# Fitting an antibody to the CUB domain of LRP12

On a CUB domain of mouse low-density lipoprotein receptor-related protein 12 (LRP12), strands bearing valines and tyrosines lie beside a loop of mixed charged and nonpolar residues. This is the surface our antibody Fv covers.

The target sequence: CGQWLKYFYGTFNSPNYPDFYPPGSNCTWLIDTGDHRKVILRFTDFKLDGTGYGDYVKIYDGLEENPRKLLRVLTAFDSHAPLTVVSSSGQIRVHFCADKVNAARGFNATYQVD

The starting antibody: VH: EVKLEESGGGLVQPGGSMKLSCAASGFIISLYNMDWVRQSPEKGLEWVAEILDDDYGYAIHYAESVKGRFTVSRDDSKSSVYLQMNSLRAEDTGIYYCSGPVAEYWGQGTLVTVSA VL: QVVLTQSPGIMSASPGEKVTITCSASSSVDLIYWFQQKPGTSPKLWIYSTSQLASGVPARFRGSGSGTSYSLTISRMEAEDAATYYCQQLSDDSITFGGGTKLEIK

Computed backbone of the complex, before any changes:
Amino acid sequence: CGQWLKYFYGTFNSPNYPDFYPPGSNCTWLIDTGDHRKVILRFTDFKLDGTGYGDYVKIYDGLEENPRKLLRVLTAFDSHAPLTVVSSSGQIRVHFCADKVNAARGFNATYQVD
Amino acid sequence: EVKLEESGGGLVQPGGSMKLSCAASGFIISLYNMDWVRQSPEKGLEWVAEILDDDYGYAIHYAESVKGRFTVSRDDSKSSVYLQMNSLRAEDTGIYYCSGPVAEYWGQGTLVTVSA
Amino acid sequence: QVVLTQSPGIMSASPGEKVTITCSASSSVDLIYWFQQKPGTSPKLWIYSTSQLASGVPARFRGSGSGTSYSLTISRMEAEDAATYYCQQLSDDSITFGGGTKLEIK
Repeated sequence: CGQWLKYFYGTFNSPNYPDFYPPGSNCTWLIDTGDHRKVILRFTDFKLDGTGYGDYVKIYDGLEENPRKLLRVLTAFDSHAPLTVVSSSGQIRVHFCADKVNAARGFNATYQVD
Repeated sequence: EVKLEESGGGLVQPGGSMKLSCAASGFIISLYNMDWVRQSPEKGLEWVAEILDDDYGYAIHYAESVKGRFTVSRDDSKSSVYLQMNSLRAEDTGIYYCSGPVAEYWGQGTLVTVSA
Repeated sequence: QVVLTQSPGIMSASPGEKVTITCSASSSVDLIYWFQQKPGTSPKLWIYSTSQLASGVPARFRGSGSGTSYSLTISRMEAEDAATYYCQQLSDDSITFGGGTKLEIK
């Protein structure tokens, strides 16, 4: 699961959204608009399972899993949707990982250039 | 609720050793990058060391000022990260914090005083 | 290693005044983080990704800048804003903080 997103706006969601995402999900979305403008990423709904603590969303500035470019880590404890993350350029990487213990409805996200 | 709690600080003589602990609850510590940061009146905030998560093979990096003297380790069964400090110097005096992920959570800190 | 220089080191402001704190980098950086710290407490993430307010941060705060020049601005000073503010950058070679700006209420 996951997607390569190249348009200057778009929408994506966790697998099965709004139904529960599959346990063991491992999905990557690569937003690469081809534009220099910052990308505004907004989670309009966000619910992860907290039972095993193994579910997360990591958001990077750029397309690489570079620890120096990690912008946010979202977990079950992030209850303040909508959540907004802004890149420095036209690129964002979003990595969703779920453990094999239970699930929740997941998330819906939109993005656009600034 | 995510909680970080440092312990193990105290008074130690120059050249001595001390081991700090950071206990985490509310997340699996091995899935997230964790940092040690210290603070003194003279230098303010100073990054000390990091241990990266599973996605980065648990790579460990140190500030140049502590390299060779400090060692980070983890014990996933105890949800803890440790900082072993050897050959301590007066300039290592400060409050030591653990923080993560992405510095969103900080413990309350533990004071380390290196004095004769 | 990227050196962050904050200015001023200490300042005072009256309630309602506009406050600007700067963070200059010795070489270009992509993003700056800001932390607020009050005496006896741990630093708190205040602004991330240069301009995004952390949860619970009042709207009177603003972060801006690019390249080597970044700032934190308070549109109208409140007594509760008195604190020390630190900027931070993360590069492949280093993680560094600025020296801090102590902001006092008059």

Every structure and binding outcome here is computed, not measured. Antibody residues carry H: for the heavy chain or L: for the light chain, and target residues have no prefix. Numbering runs sequentially along each chain. Each variant is built on and compared with the current lead, initially the starting antibody.

## The heavy-chain loops

H:Phe27 grazes Tyr53, and H:Asn33 grazes Pro67 and Leu70. What do H:Phe27 to Tyr and H:Asn33 to Tyr do to binding? They impair it in the prediction. H:Tyr33 rests on Pro67, but H:Tyr27 has no steady partner, and the antibody shifts, losing a contact with Phe77. The added bulk may be hard to accommodate.

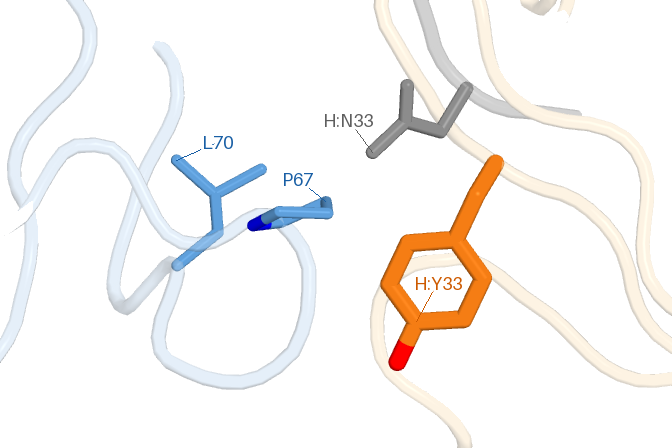
H:Asn33 to Tyr beside Pro67 and Leu70, with the old side chain gray, the new one orange and target residues blue. Only one of the repeated predictions is pictured each time, with dashes for its possible hydrogen bonds; the description keeps to bonds found in a majority of the models.

In CDR-H3, H:Val102 lies against Leu70 and Arg72, while H:Glu104 sits near the similarly charged Asp78. How does affinity change with H:Val102 to Lys and H:Glu104 to Ile? Predicted affinity falls sharply. The lysine keeps only Leu70, and the isoleucine has no lasting contact. Placing a positive charge near Arg72 may cost more than removing the acid saves.

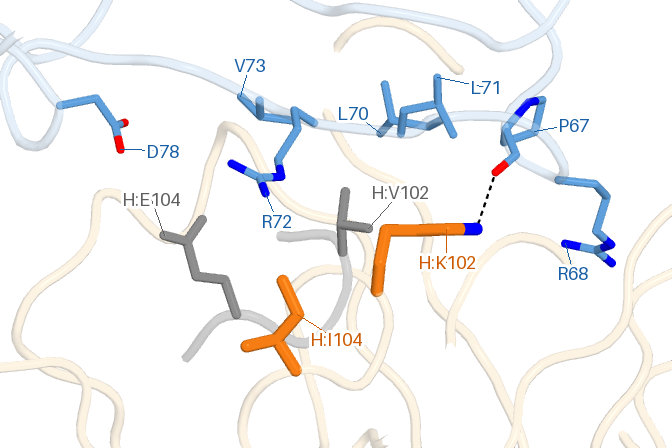
H:Val102 to Lys and H:Glu104 to Ile, with Leu70, Arg72 and Asp78.

H:Leu31 touches Gly54 and Tyr56, and its backbone hydrogen-bonds to Lys58. H:Tyr56 covers Glu65 and Pro67, bonding to Tyr60 and the Glu65 backbone. Is the effect of H:Leu31 to His and H:Tyr56 to His positive, negative or null? About null, as modelled. In a shifted pose, H:His31 bonds to the Tyr53 backbone, while H:His56 still reaches Tyr60, Glu65 and Pro67. One polar ring may stand in for another.

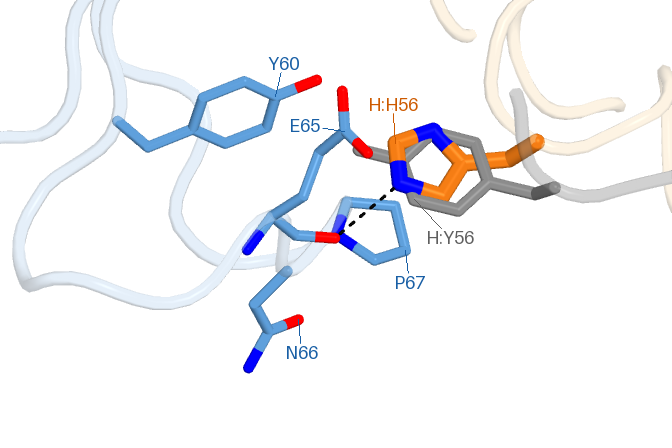
H:Tyr56 to His beside Tyr60, Glu65 and Pro67.

Near that same tyrosine in CDR-H2, H:Asp53 forms a salt bridge with Lys58. Do H:Asp53 to Glu and H:Tyr56 to Thr make a better binder? No, predicted binding is far worse. No reliable pose emerges, so we can only suspect the longer acid, the missing ring or both.

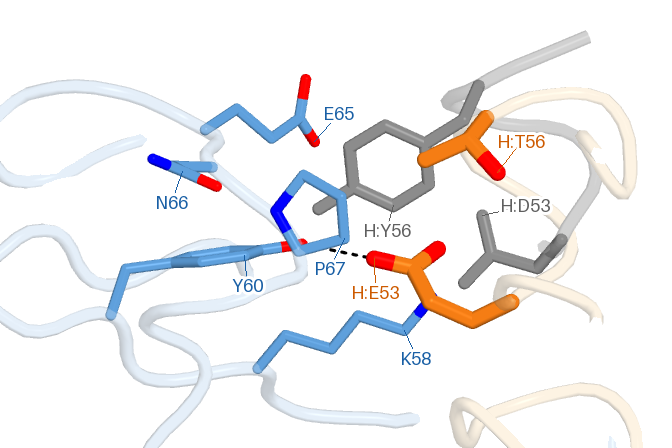
H:Asp53 to Glu and H:Tyr56 to Thr, with Lys58, Tyr60 and Pro67.

L:Ser91 makes a backbone hydrogen bond to Arg68, next to the proline that H:Tyr56 covers. How do H:Tyr56 to Gln and L:Ser91 to Ile affect complex formation? It is predicted to be disfavoured. The pose shifts, the glutamine keeps only Pro67, and the isoleucine finds no steady partner. The contacts lost at either site could be responsible.

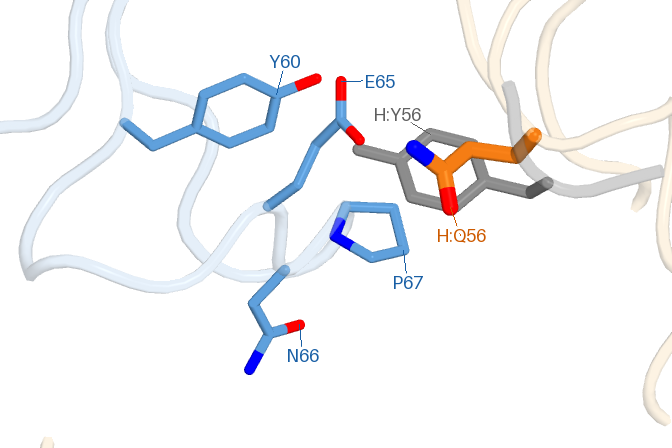
H:Tyr56 to Gln beside Tyr60, Glu65 and Pro67.

## Around Lys58 and the Pro67 loop

H:Asp55 pairs with Lys58 but lies close to negatively charged Glu65, while H:Leu31 rests on Gly54 and Tyr56. What do H:Leu31 to His and H:Asp55 to Asn do to binding? They enhance predicted binding, and this variant becomes the current lead. The histidine preserves the leucine's contacts, and the asparagine only brushes its neighbours. Relieving repulsion from Glu65 may outweigh the lost salt bridge, though neither mutation is tested alone.

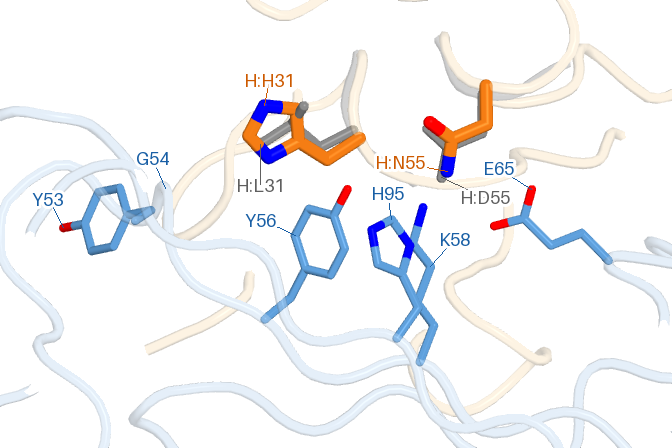
H:Leu31 to His and H:Asp55 to Asn, with Gly54, Tyr56, Lys58 and Glu65.

In CDR-L3, L:Leu90 leans on Arg68, and the L:Ser91 backbone bonds to it. Which way do L:Leu90 to Gln and L:Ser91 to Thr move affinity? The computed effect is negative. The backbone bond survives, but the glutamine merely skims Pro67 and Arg68. Looser packing with nothing gained in return may explain the drop.

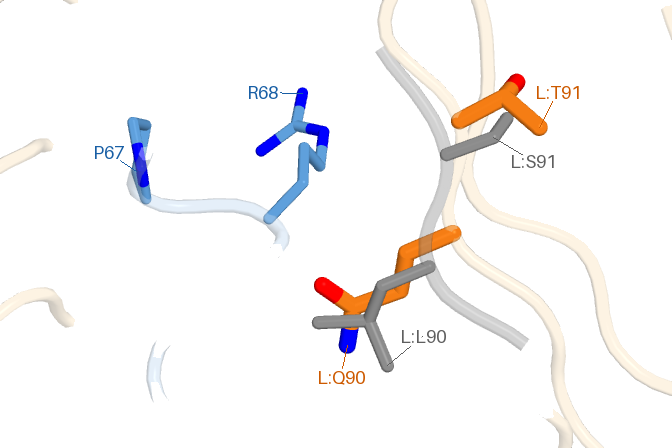
L:Leu90 to Gln and L:Ser91 to Thr beside Pro67 and Arg68.

H:Asp53 now supplies the only salt bridge to Lys58, and H:Tyr56 still bonds to Tyr60 and Glu65. Is the variant with H:Asp53 to Ser and H:Tyr56 to Phe a better binder? No, it is expected to bind much worse. Its pose is too uncertain to read, but losing the charge opposite Lys58 is a plausible cause.

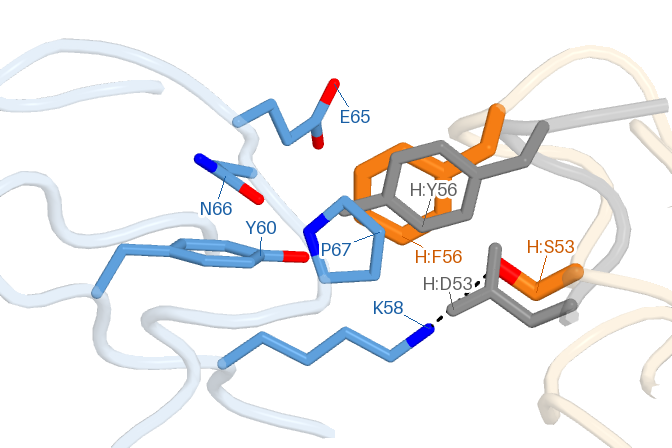
H:Asp53 to Ser and H:Tyr56 to Phe, with Lys58, Tyr60 and Glu65.

H:Leu52 sits against Pro67, while L:Leu31 lightly touches Asp61, Leu71 and Ser88. What happens to complex formation with H:Leu52 to Glu and L:Leu31 to Phe? It is predicted to be strongly disfavoured. The antibody moves, with the glutamate pairing with Lys69 and the phenylalanine meeting Glu65, Arg93 and His95. These contacts apparently cannot replace the packing lost along Pro67, Arg68 and Lys69.

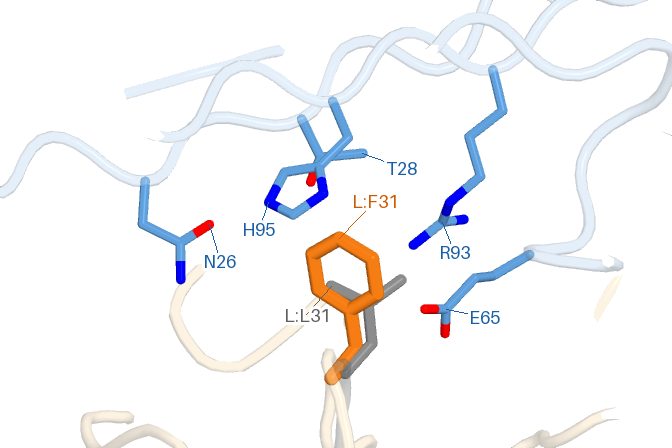
L:Leu31 to Phe near Glu65, Arg93 and His95, with the old binder laid onto the new pose.

H:Tyr32 contacts Lys58 and Val73, and H:Tyr56 spans Tyr60, Glu65 and Pro67. What do H:Tyr32 to His and H:Tyr56 to Phe do to binding? They enhance it in the model, and both join the current lead. H:His32 settles against Tyr56. H:Phe56 gives up the tyrosine's hydrogen bonds but still covers Glu65 and Pro67, and H:Asn55 gains a bond to Glu65. This suggests that the ring matters more here than its hydroxyl.

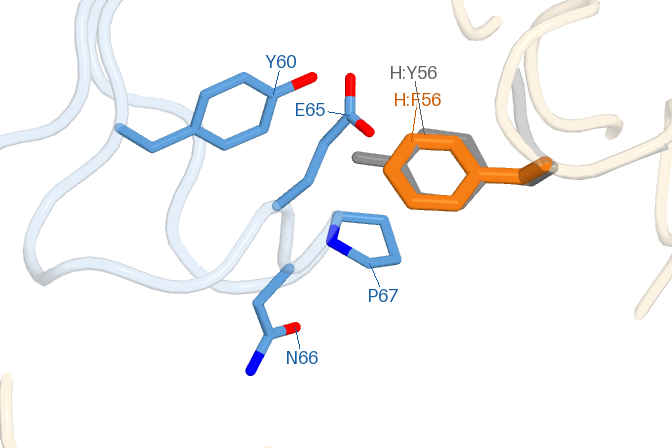
H:Tyr56 to Phe beside Tyr60, Glu65 and Pro67.

H:Asp53 still holds Lys58, and L:Leu31 still grazes Asp61, Leu71 and Ser88. Is the effect of H:Asp53 to Ser and L:Leu31 to Gly positive, negative or null? Strongly negative, by prediction. There is no dependable pose, but a second large loss involving this serine points toward the missing salt bridge.

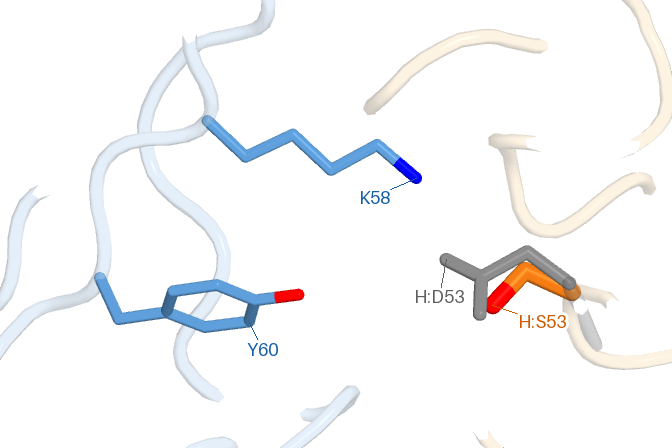
H:Asp53 to Ser near Lys58 and Tyr60, with the variant laid onto the earlier design's pose.

## CDR-H3, the light chain and their neighbours

H:Pro101 rests on Val73, and L:Leu90 on Arg68. Do H:Pro101 to Leu and L:Leu90 to Lys make a better binder? Yes, predicted binding improves, and both pass into the current lead. H:Leu101 stays on Val73, while L:Lys90 hardly reaches Arg68. Leucine may fit the nonpolar valine better, but the contacts do not clearly explain the gain.

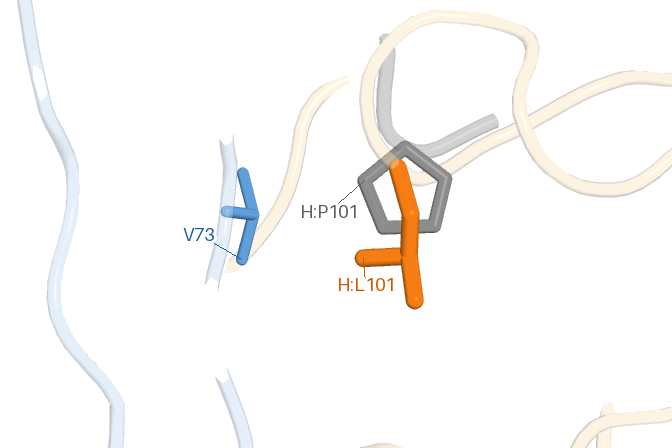
H:Pro101 to Leu beside Val73.

H:Leu52 covers Pro67, and L:Lys90 skims Arg68. How do H:Leu52 to Asn and L:Lys90 to Asn affect complex formation? It is predicted to be heavily disfavoured. Both asparagines keep their predecessors' partners, so the contacts reveal little. A polar amide may simply be a poor match for the nonpolar proline ring.

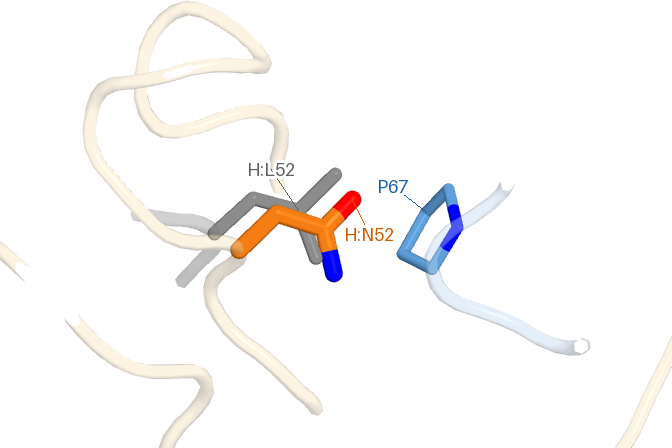
H:Leu52 to Asn beside Pro67.

H:Val102 lies across Leu70, Leu71 and Arg72, while L:Ser51 brushes Lys38. What do H:Val102 to Ala and L:Ser51 to Thr do to binding? They leave predicted binding about unchanged, so the current lead stays. The alanine keeps only Leu70, and the threonine still brushes Lys38. A small nonpolar side chain seems sufficient against Leu70.

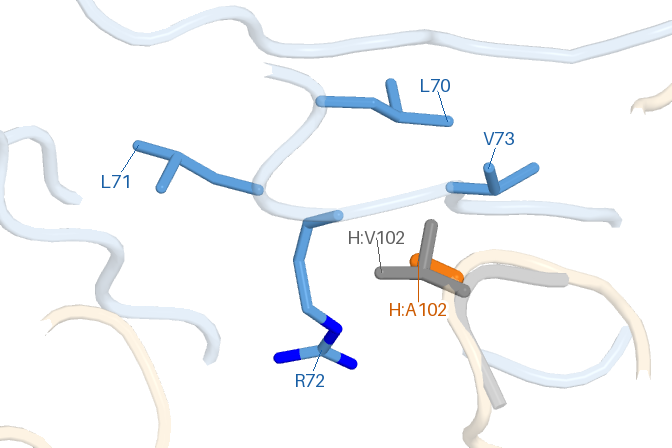
H:Val102 to Ala beside Leu70, Leu71 and Arg72.

L:Ala54 has no regular target contact, and L:Asp92 just reaches Asn66 and Arg68. Which way do L:Ala54 to Gly and L:Asp92 to Glu move affinity? The computed effect is roughly null, and neither is kept. The glycine remains unengaged, while the longer acid hydrogen-bonds to Asn66, perhaps gaining little over bonding to water.

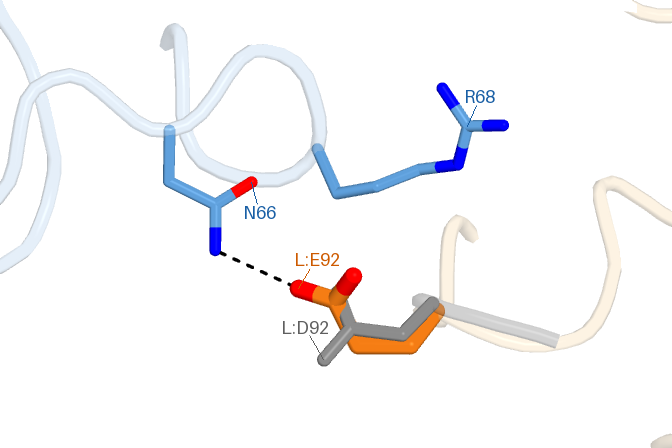
L:Asp92 to Glu beside Asn66 and Arg68.

H:Asp53 and L:Asp30 form salt bridges with Lys58 and Lys69, respectively. Do H:Asp53 to Gln and L:Asp30 to Leu make a better binder? No, it is predicted to bind worse. Both the glutamine and H:His32 hydrogen-bond to Lys58, while the leucine only grazes Lys69 and Ser88. The new hydrogen bonds probably fall short of replacing two charge pairs.

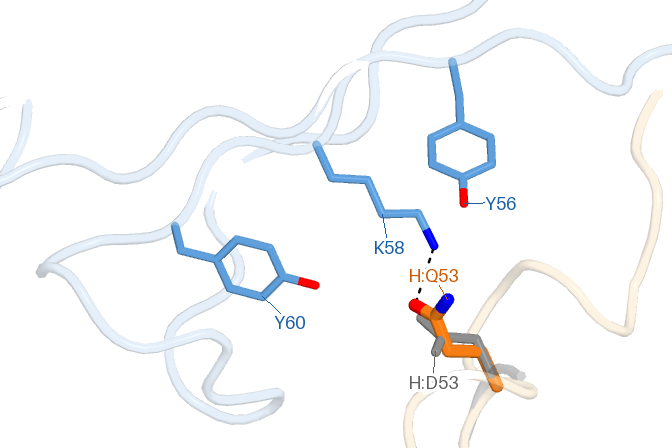
H:Asp53 to Gln beside Tyr56, Lys58 and Tyr60.

## What this surface asks of a binder

The best design combines H:Leu31 to His, H:Tyr32 to His, H:Asp55 to Asn, H:Tyr56 to Phe, H:Pro101 to Leu and L:Leu90 to Lys. Its interface is modelled with confidence, and it is predicted to bind far better than the starting antibody.

Its sequence: VH: EVKLEESGGGLVQPGGSMKLSCAASGFIISHHNMDWVRQSPEKGLEWVAEILDDNFGYAIHYAESVKGRFTVSRDDSKSSVYLQMNSLRAEDTGIYYCSGLVAEYWGQGTLVTVSA VL: QVVLTQSPGIMSASPGEKVTITCSASSSVDLIYWFQQKPGTSPKLWIYSTSQLASGVPARFRGSGSGTSYSLTISRMEAEDAATYYCQQKSDDSITFGGGTKLEIK

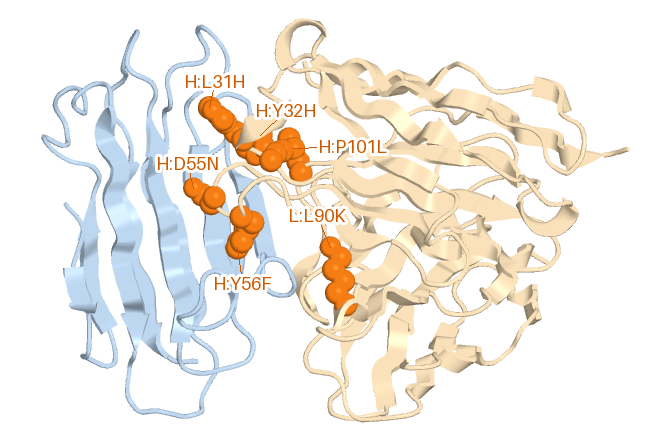
The whole final complex, with the target pale blue, the binder pale orange and side chains that differ from the start as orange spheres.

Because the mutations come in pairs, lessons about single positions are inferences. The predictions favour acids placed against the target's basic residues, most clearly H:Asp53 at Lys58. The best design also keeps H:Glu50 at Arg68 and L:Asp30 at Lys69. Near Glu65, neutral H:Asn55 appears preferable to another acid.

They also favour nonpolar cover for Pro67, supplied by H:Leu52 and a ring such as H:Phe56. H:Leu101 suits Val73, a compact residue such as H:Val102 suits Leu70, and H:His31 and H:His32 sit against Tyr56. The light chain adds hydrogen bonds to the Thr84 and Val86 backbones through L:Tyr48 and L:Ser49, which no variant mutates.

The predictions argue against replacing H:Asp53, even with glutamate, making H:Leu52 polar, trading H:Phe56 for a side chain without a ring, or putting a positive charge in place of H:Val102.